# Mutating a minibinder against PTS sugar transporter subunit IIA

The target was PTS sugar transporter subunit IIA.

Target sequence: MNIRMYWDIELPSYRRDTFLNESISLLAKIGDITNQTQIVQALNARERQGNTLLSQTLALPHAQSGGILTTVIAYVKTKKPISDWQAGCTVDRFIFILLPEHLSNHESRELKAFFRLLADDRVMELLSTGSELAVKTMIDNQQFTSHEGAVNGGNINPGSIGSQHHTYKSGGRE

Starting binder: SEFIKELKEIKKKNKNKKDFKKELFKLFDKYPPPEDGTYIIVFLDLLVLPNQDFFEKVLKKLDE

Structure prediction before any mutation:
Amino acid sequence: MNIRMYWDIELPSYRRDTFLNESISLLAKIGDITNQTQIVQALNARERQGNTLLSQTLALPHAQSGGILTTVIAYVKTKKPISDWQAGCTVDRFIFILLPEHLSNHESRELKAFFRLLADDRVMELLSTGSELAVKTMIDNQQFTSHEGAVNGGNINPGSIGSQHHTYKSGGRE
Amino acid sequence: SEFIKELKEIKKKNKNKKDFKKELFKLFDKYPPPEDGTYIIVFLDLLVLPNQDFFEKVLKKLDE
């Protein structure tokens, strides 16, 4: 399962519309998104039906649309909270789940596995408030290198995870 | 359907989100969703379930 991570992204404005447009533009660079405006509209329409909060700091914006060719799962943390996301909350972490109208069996199975992680309270705390390293480590443990469960035994060995720190770029450089 | 009947029962019996999520995943194992991903978006809606009014909307989607 390929979960993308973008950490401390900087925005021209920390407003919902700017955040959604910038995030979908960023995701469209690698993902199979054919109509960015359609996806932003679908995300907004879903939020109007009822918020997608998982915690005080974390939301799960999701939509299913013909403008998406393959499933996108992305963890995005903004440098500052999105000021108009939800009254009474300080939401600066977002898990985007963008679904095509037709999923393969493989995609469906991977999504189900990801959903089970969200049932675990320790995972939810980590995703809501964890450090960059802790979140990246957890996400990398869910992603199989190649197409094998290479991490299914002696996988916690630090030597075999040497390239895990290579996540981004989402911010300016130091 | 039997999935919908059981979903309503676990919602009634489980007042807090944690307990509801536990029973939801047991139900998910019992009735695996179809290949086309239709139930995937519904499961996402159930995972972030904010209130009873939204639950009723989700049930209408399933009834289709």
């Amino acid at each position: 399962m390929n979960i993308r991570m973008y950490w401390d992204i900087e925005l021209p404005s920390y407003r919902r519309d700017t955040f959604l447009n910038e995030s979908i533009s960023l995701l469209a660079k690698i993902g199979d998104i054919t109509n960015q405006t359609q996806i932003v509209q679908a995300l907004n329409a879903r939020e109007r039906q009822g918020n997608t909060l998982l915690s005080q700091t974390l939301a799960l914006p999701h939509a299913q649309s013909g403008g998406i060719l393959t499933t996108v799962i992305a963890y995005v943390k903004t440098k500052k909270p999105i000021s108009d996301w939800q009254a009474g909350c300080t939401v600066d972490r977002f898990i985007f789940i963008l679904l095509p109208e037709h999923l393969s069996n493989h995609e469906s199975r991977e999504l189900k596995a990801f959903f089970r992680l969200l049932a675990d309270d320790r995972v939810m705390e980590l995703l809501s408030t964890g450090s960059e390293l802790a979140v990246k480590t957890m996400i990398d443990n869910q992603q199989f290198t190649s197409h094998e469960g290479a991490v299914n035994g002696g996988n916690i060995n630090p030597g075999s995870i040497g390239s895990q720190h290579h996540t981004y770029k989402s911010g300016g450089r130091e | 359907s039997e999935f919908i009947k059981e979903l309503k029962e676990i919602k009634k019996k489980n007042k807090n989100k944690k307990d509801f999520k536990k029973e939801l995943f047991k139900l998910f194992d019992k009735y695996p969703p179809p290949e086309d991903g239709t139930y995937i978006i519904v499961f996402l809606d159930l995972l972030v379930l904010p209130n009873q009014d939204f639950f009723e909307k989700v049930l209408k989607k399933l009834d289709e």

All structures and binding effects described here were computed, not measured.

## I40V and L44H

In binder helix 3, I40 rested against target L99, K112 and F115, and L44 against target L60, H62, I97 and F115. The I40V/L44H variant was predicted to bind far less tightly than the starting design. It could not be placed reliably on the target. Shortening one side chain and making the other polar probably weakened a largely hydrophobic contact.

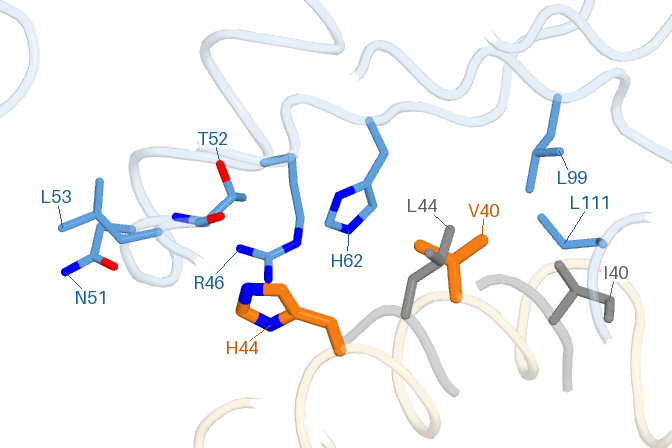
I40V and L44H near target H62, L99 and L111, with old side chains in gray, new ones in orange and target residues in blue. Only one of the repeated predictions is pictured each time, with dashes for its possible hydrogen bonds; a bond that most other predictions lack is treated as absent in the text.

## K18F and D45G

Binder K18, in helix 2, formed a salt bridge with target D121. D45, in helix 3, formed one with target R46 and hydrogen-bonded to target H62. All told, the modelled variant bound more weakly. Both new residues only grazed those partners, and losing the charge pairing plausibly explained the decline.

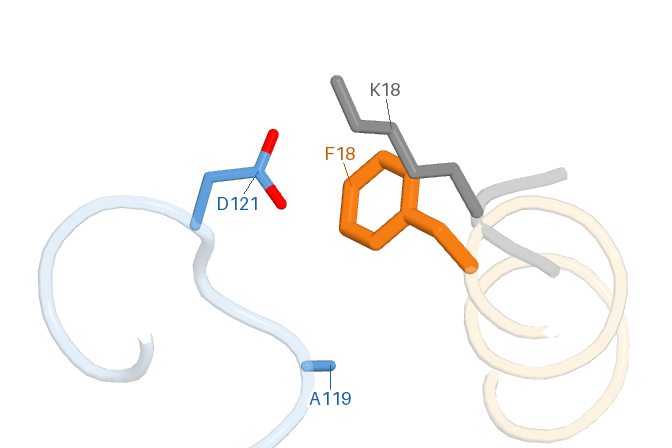
K18F with target A119 and D121.

## D36Q and D45E

Binder loop residue D36 only brushed target L103, while D45 held target R46 and H62. Placed in the starting design, D36Q and D45E shifted predicted binding unfavorably. Q36 made little contact. E45 kept both interactions, but the binder moved, and its F25 left target F115 and A119. Glutamate's extra length may have altered the fit.

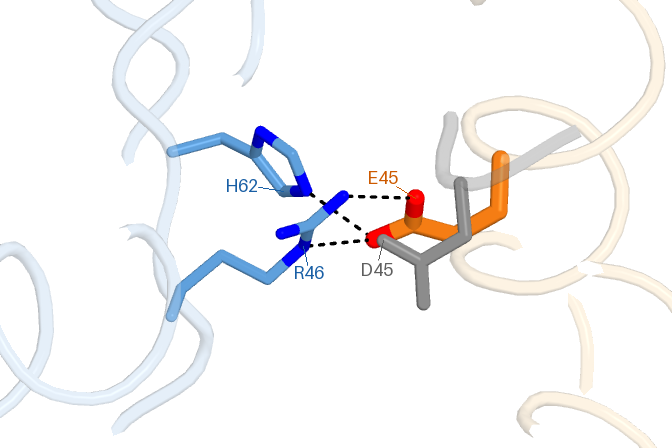
D45E with target R46 and H62.

## E35Q and G37Y

Binder loop residue E35 hydrogen-bonded to target N105, and G37, in helix 3, scarcely reached target Q64 and L103. With E35Q and G37Y, the binder ended up binding worse in the prediction. Y37 leaned on target Q64, but Q35 lost the hydrogen bond. That loss or tyrosine's bulk could have been responsible.

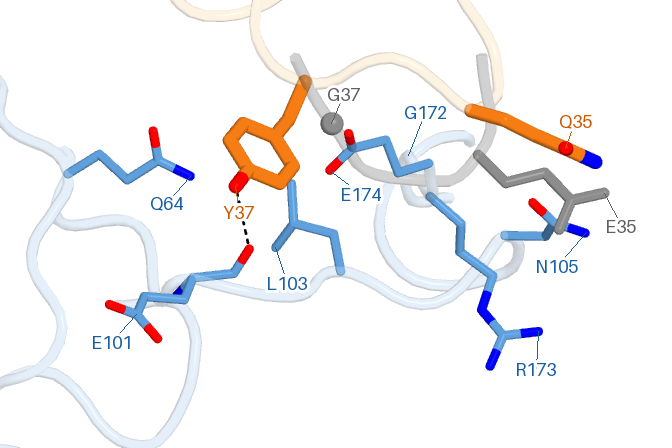
E35Q and G37Y near target Q64, E101, L103 and N105.

## F25V and G37A

Binder F25, in helix 2, lay against target F115, R116 and A119, while G37 made almost no contact. The F25V/G37A variant was predicted to bind far more tightly than the starting design, and became the current lead.

V25 retained target R116 and A119, and binder F28 now reached target F115. A37 nestled against target L99, E101 and L103, forming a backbone hydrogen bond with E101. Alanine favors helices more than glycine does and may have filled a small gap, although neither mutation was tested alone.

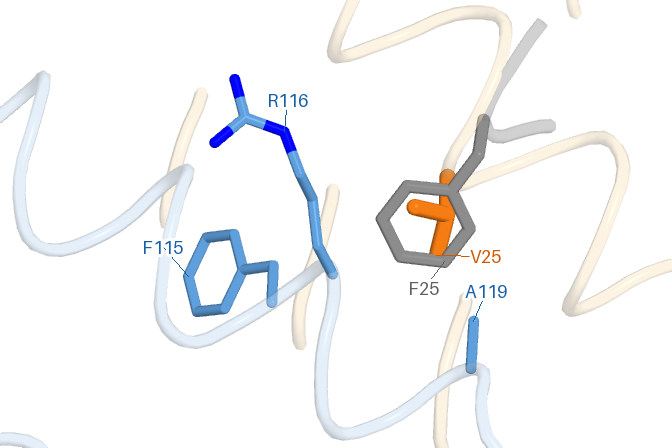
F25V with target F115, R116 and A119.

## E35S and D45L

In the current lead, binder E35 touched target H102 and shared a backbone hydrogen bond with target L103. D45 still engaged target R46 and H62. All told, computed binding was much weaker with E35S and D45L, and no dependable binding arrangement emerged. Leucine can neither pair with arginine nor hydrogen-bond through its side chain, a likely cost, though E35S may have contributed.

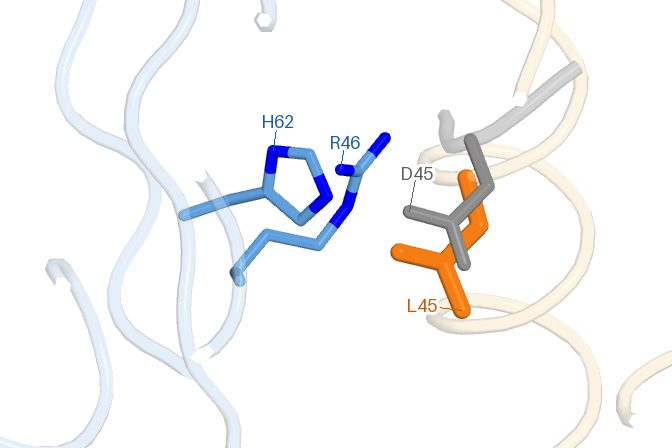
D45L with target R46 and H62.

## F43M

Binder F43, in helix 3, contacted target F115. Placed in the current lead, F43M shifted predicted binding favorably, and this variant became the new lead. M43 kept the contact, binder L24 and L47 joined it at target F115, and binder I41 gained target H62, although some helix 2 contacts disappeared. Flexible methionine probably let its neighbors settle around the target's ring more easily than phenylalanine had.

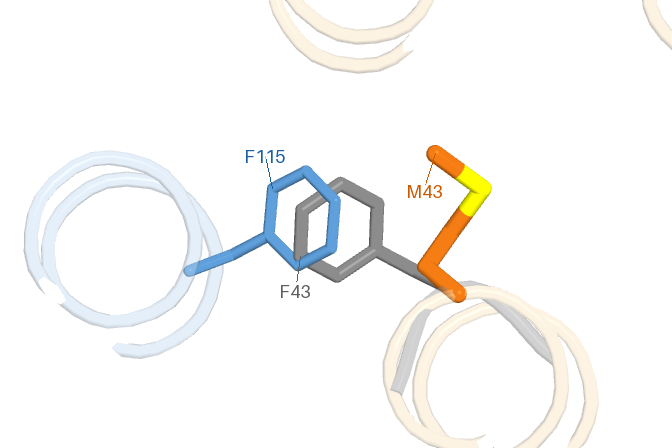
F43M with target F115, with the old binder laid onto the new pose.

## P32S

Binder P32, in the loop between helices 2 and 3, rested on target Y168 and hydrogen-bonded to it through the backbone. With P32S, the binder was expected to bind far worse than the current lead. S32 merely skimmed target K112, and binder A37 lost target E101. Proline restricts the backbone, so its removal may have loosened the loop and disturbed the adjoining helix.

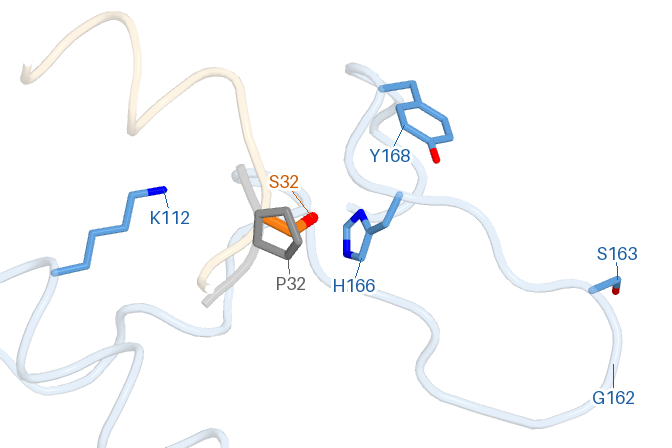
P32S near target K112, H166 and Y168.

## F28H and I41F

Binder F28, in helix 2, touched target K112, F115 and Y168. I41, in helix 3, touched target H62, A63, Q64 and L99. The F28H/I41F variant was predicted to bind far less tightly than the current lead. H28 lost target Y168, F41 exchanged target L99 for R46, and binder A37 also left L99. A more polar ring at 28 and a bulkier residue at 41 may both have spoiled the packing.

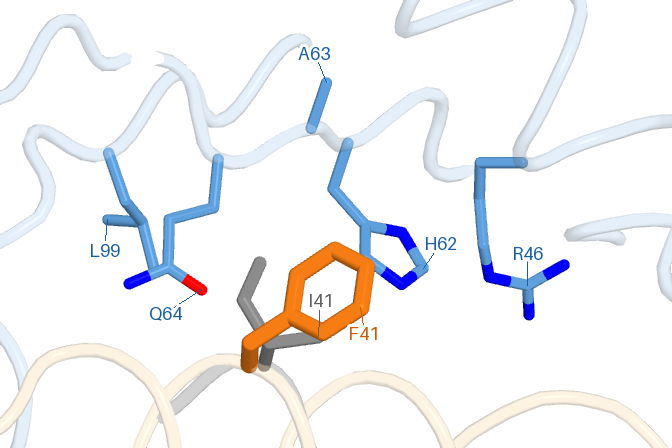
I41F with target R46, H62, A63, Q64 and L99.

## E6L and L44W

Binder E6, in helix 1, had no lasting target contact, while L44 sat against target L60, H62 and I97. All told, the modelled variant bound much more weakly. L6 made no steady contact either. W44 additionally reached target L111, F114, F115 and L118, but the binder shifted and its A37 lost target L99. Tryptophan was probably too large: touching more residues did not mean fitting better.

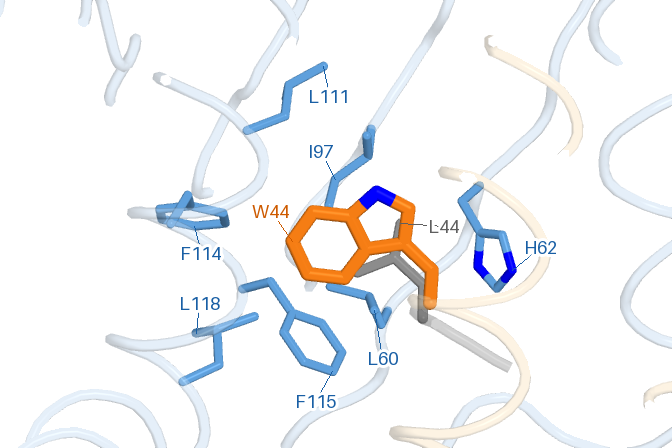
L44W with target L60, H62, I97, L111, F114, F115 and L118.

## I41M and V48F

In binder helix 3, I41 contacted target H62, A63, Q64 and L99, and V48 contacted target T52, L54 and L60. Placed in the current lead, I41M and V48F shifted computed binding unfavorably. M41 kept the same partners, while F48 added target L53 and H62. The binder moved, separating its F28 from target K112, perhaps to accommodate the larger ring.

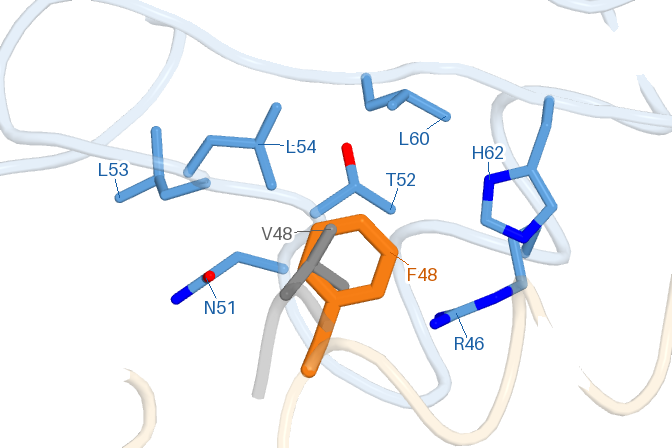
V48F near target T52, L53, L54, L60 and H62.

## F3A

Binder F3, in helix 1, lay against target Y168. With F3A, the binder ended up binding worse in the prediction. A3 made no persistent contact, and no other contact changes stood out, suggesting that the meeting of the two aromatic rings was itself useful.

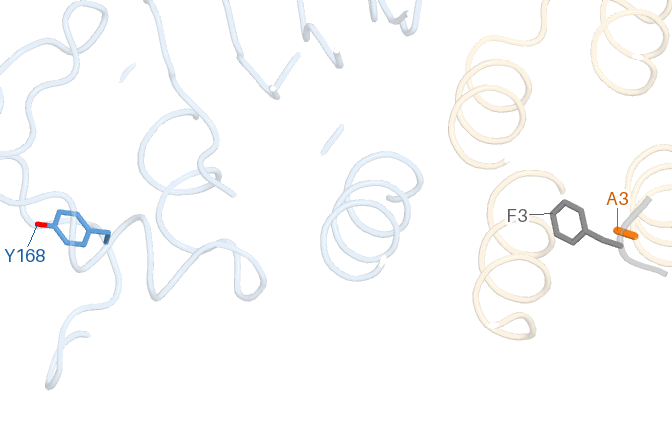
F3A with target Y168.

## F3L and P34G

Binder F3 and loop residue P34 both touched target Y168. P34 also met target K112 and formed a backbone hydrogen bond to target S108. The F3L/P34G variant was predicted to bind far less tightly than the current lead. L3 lost Y168, G34 kept only the hydrogen bond, and binder A37 lost target E101. Because F3A had cost less, a floppier loop probably added to the damage.

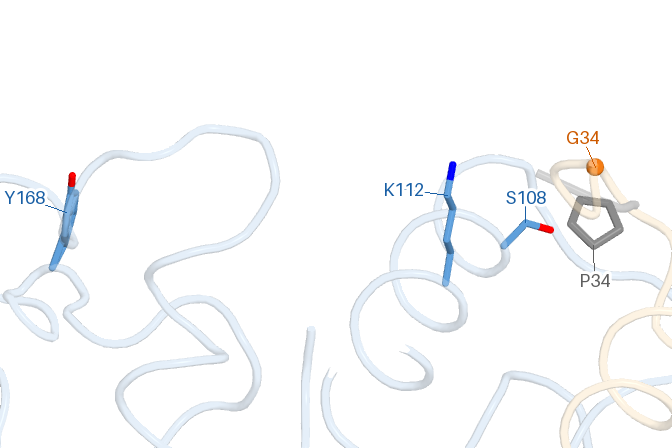
P34G with target S108, K112 and Y168.

## P32Q

Binder loop residue P32 held target Y168 through its ring and backbone. All told, the P32Q variant bound much more weakly in the model. Q32 found no steady partner, and neighboring binder residues Y31 and P34 lost their backbone hydrogen bonds to target K112 and S108, respectively. As with serine, the likely cause was the loss of proline's shape and rigidity.

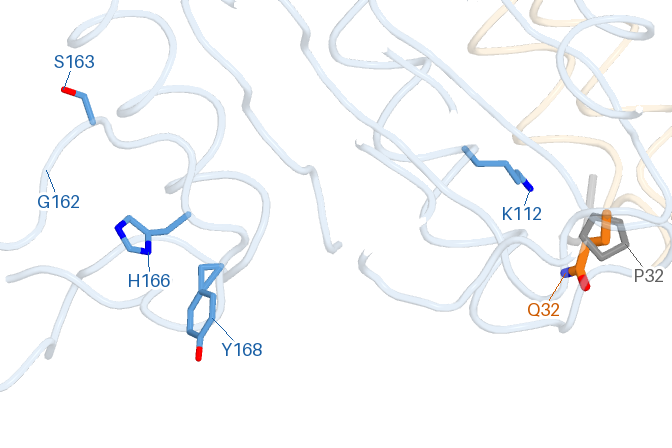
P32Q near target K112, H166 and Y168.

## E35F

Binder loop residue E35 shared a backbone hydrogen bond with target L103. Placed in the current lead, E35F shifted predicted binding unfavorably. F35 engaged target S108 and K112 instead, while binder P34 lost its bond to S108 and binder A37 left target E101. The ring seemed to draw the loop into a less suitable arrangement.

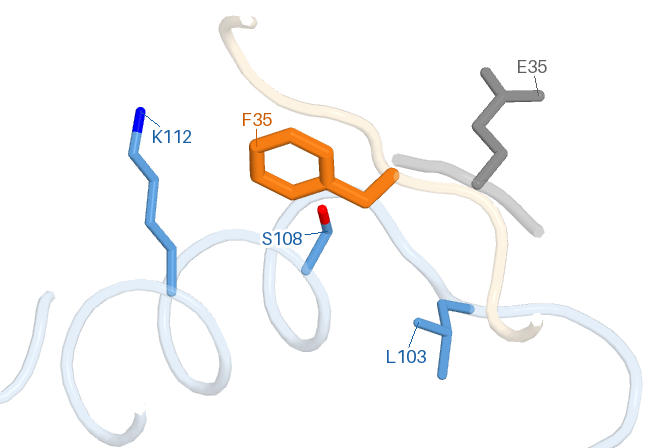
E35F with target L103, S108 and K112.

## V25F and V48A

Binder V25, in helix 2, touched target F115 and R116, and V48, in helix 3, touched target T52, L54 and L60. With V25F and V48A, the binder was expected to bind far worse. The restored F25 added target A119, but A48 retained only T52. The binder shifted, and its L24 lost target F115. Crowding at one position and a gap at the other were both plausible causes.

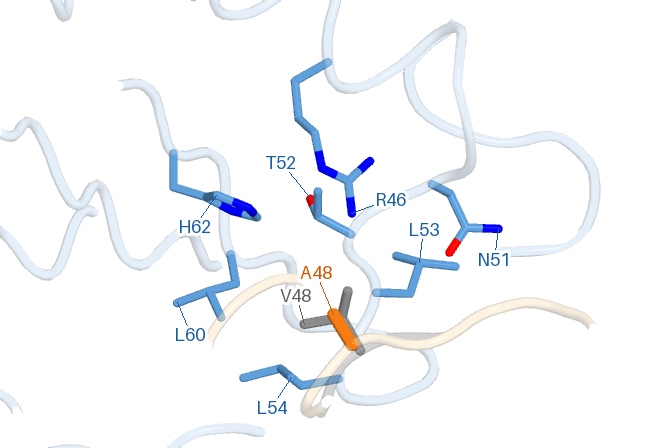
V48A near target T52, L54 and L60.

## P34F

Binder loop residue P34 lay against target K112 and Y168 and hydrogen-bonded to target S108. Taken alone, P34F was predicted to loosen binding relative to the current lead. F34 kept S108 and K112 but lost Y168, and binder P33 slipped off S108 and K112. Like glycine, phenylalanine probably failed to preserve the loop shape set by proline.

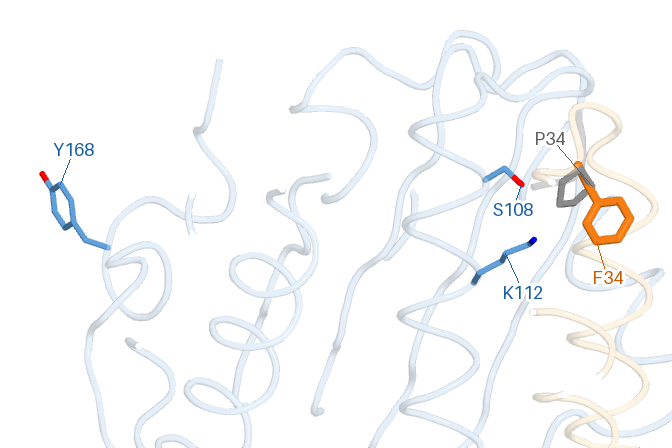
P34F with target S108, K112 and Y168.

## E6K and K21Q

Binder E6, in helix 1, stayed clear of the target, while K21, in helix 2, formed a salt bridge with target D121. All told, computed binding was much weaker with E6K and K21Q. Neither new residue made steady contact. Binder K22 took over the salt bridge, but the binder shifted and its F28 and Y31 lost contacts with target K112. K21 may have helped position helix 2, though an indirect effect of E6K could not be excluded.

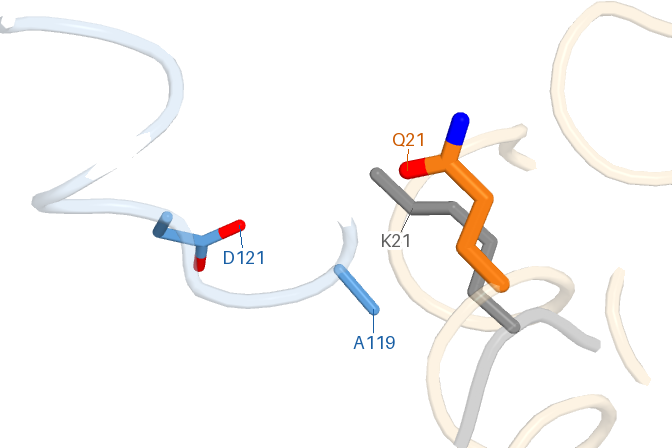
K21Q with target A119 and D121.

## The final design and the target's preferences

The best design carried F25V, G37A and F43M. It had a confidently modelled interface and was predicted to bind far better than the starting design.

Final binder: SEFIKELKEIKKKNKNKKDFKKELVKLFDKYPPPEDATYIIVMLDLLVLPNQDFFEKVLKKLDE

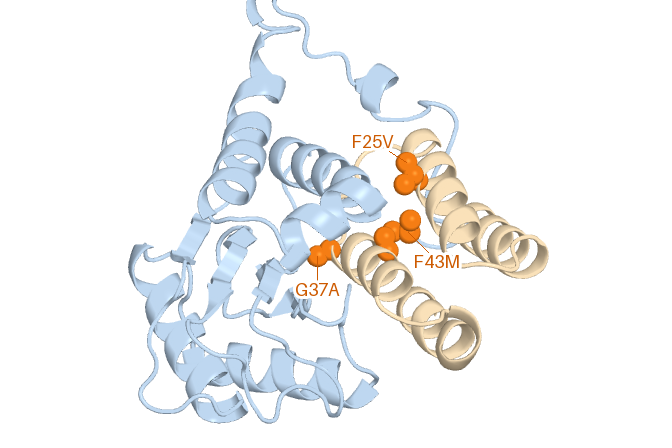
The final complex, with the target in pale blue, the binder in pale orange and side chains that differ from the start as orange spheres.

The predictions favored moderately sized nonpolar side chains along binder helix 3: A37 beside target L99 and E101, I40 and I41 against target L99, L44 against target L60, H62 and I97, and V48 against target T52, L54 and L60. Around target F115, they favored flexible M43, accompanied by binder L24, V25 and F28. Variants with large rings at binder positions 37, 41, 44 or 48, histidine at 44 or alanine at 48 all fared worse, though each carried a second mutation.

Outside that core, the predictions favored aromatic binder F3 against target Y168, prolines at binder positions 32 and 34, and keeping binder E35 in that loop. They also favored retaining binder D45 opposite target R46 and H62, and binder K21 opposite target D121, although both were changed only in paired mutations. The main things to avoid appeared to be overfilling the core, replacing those prolines and removing those charges.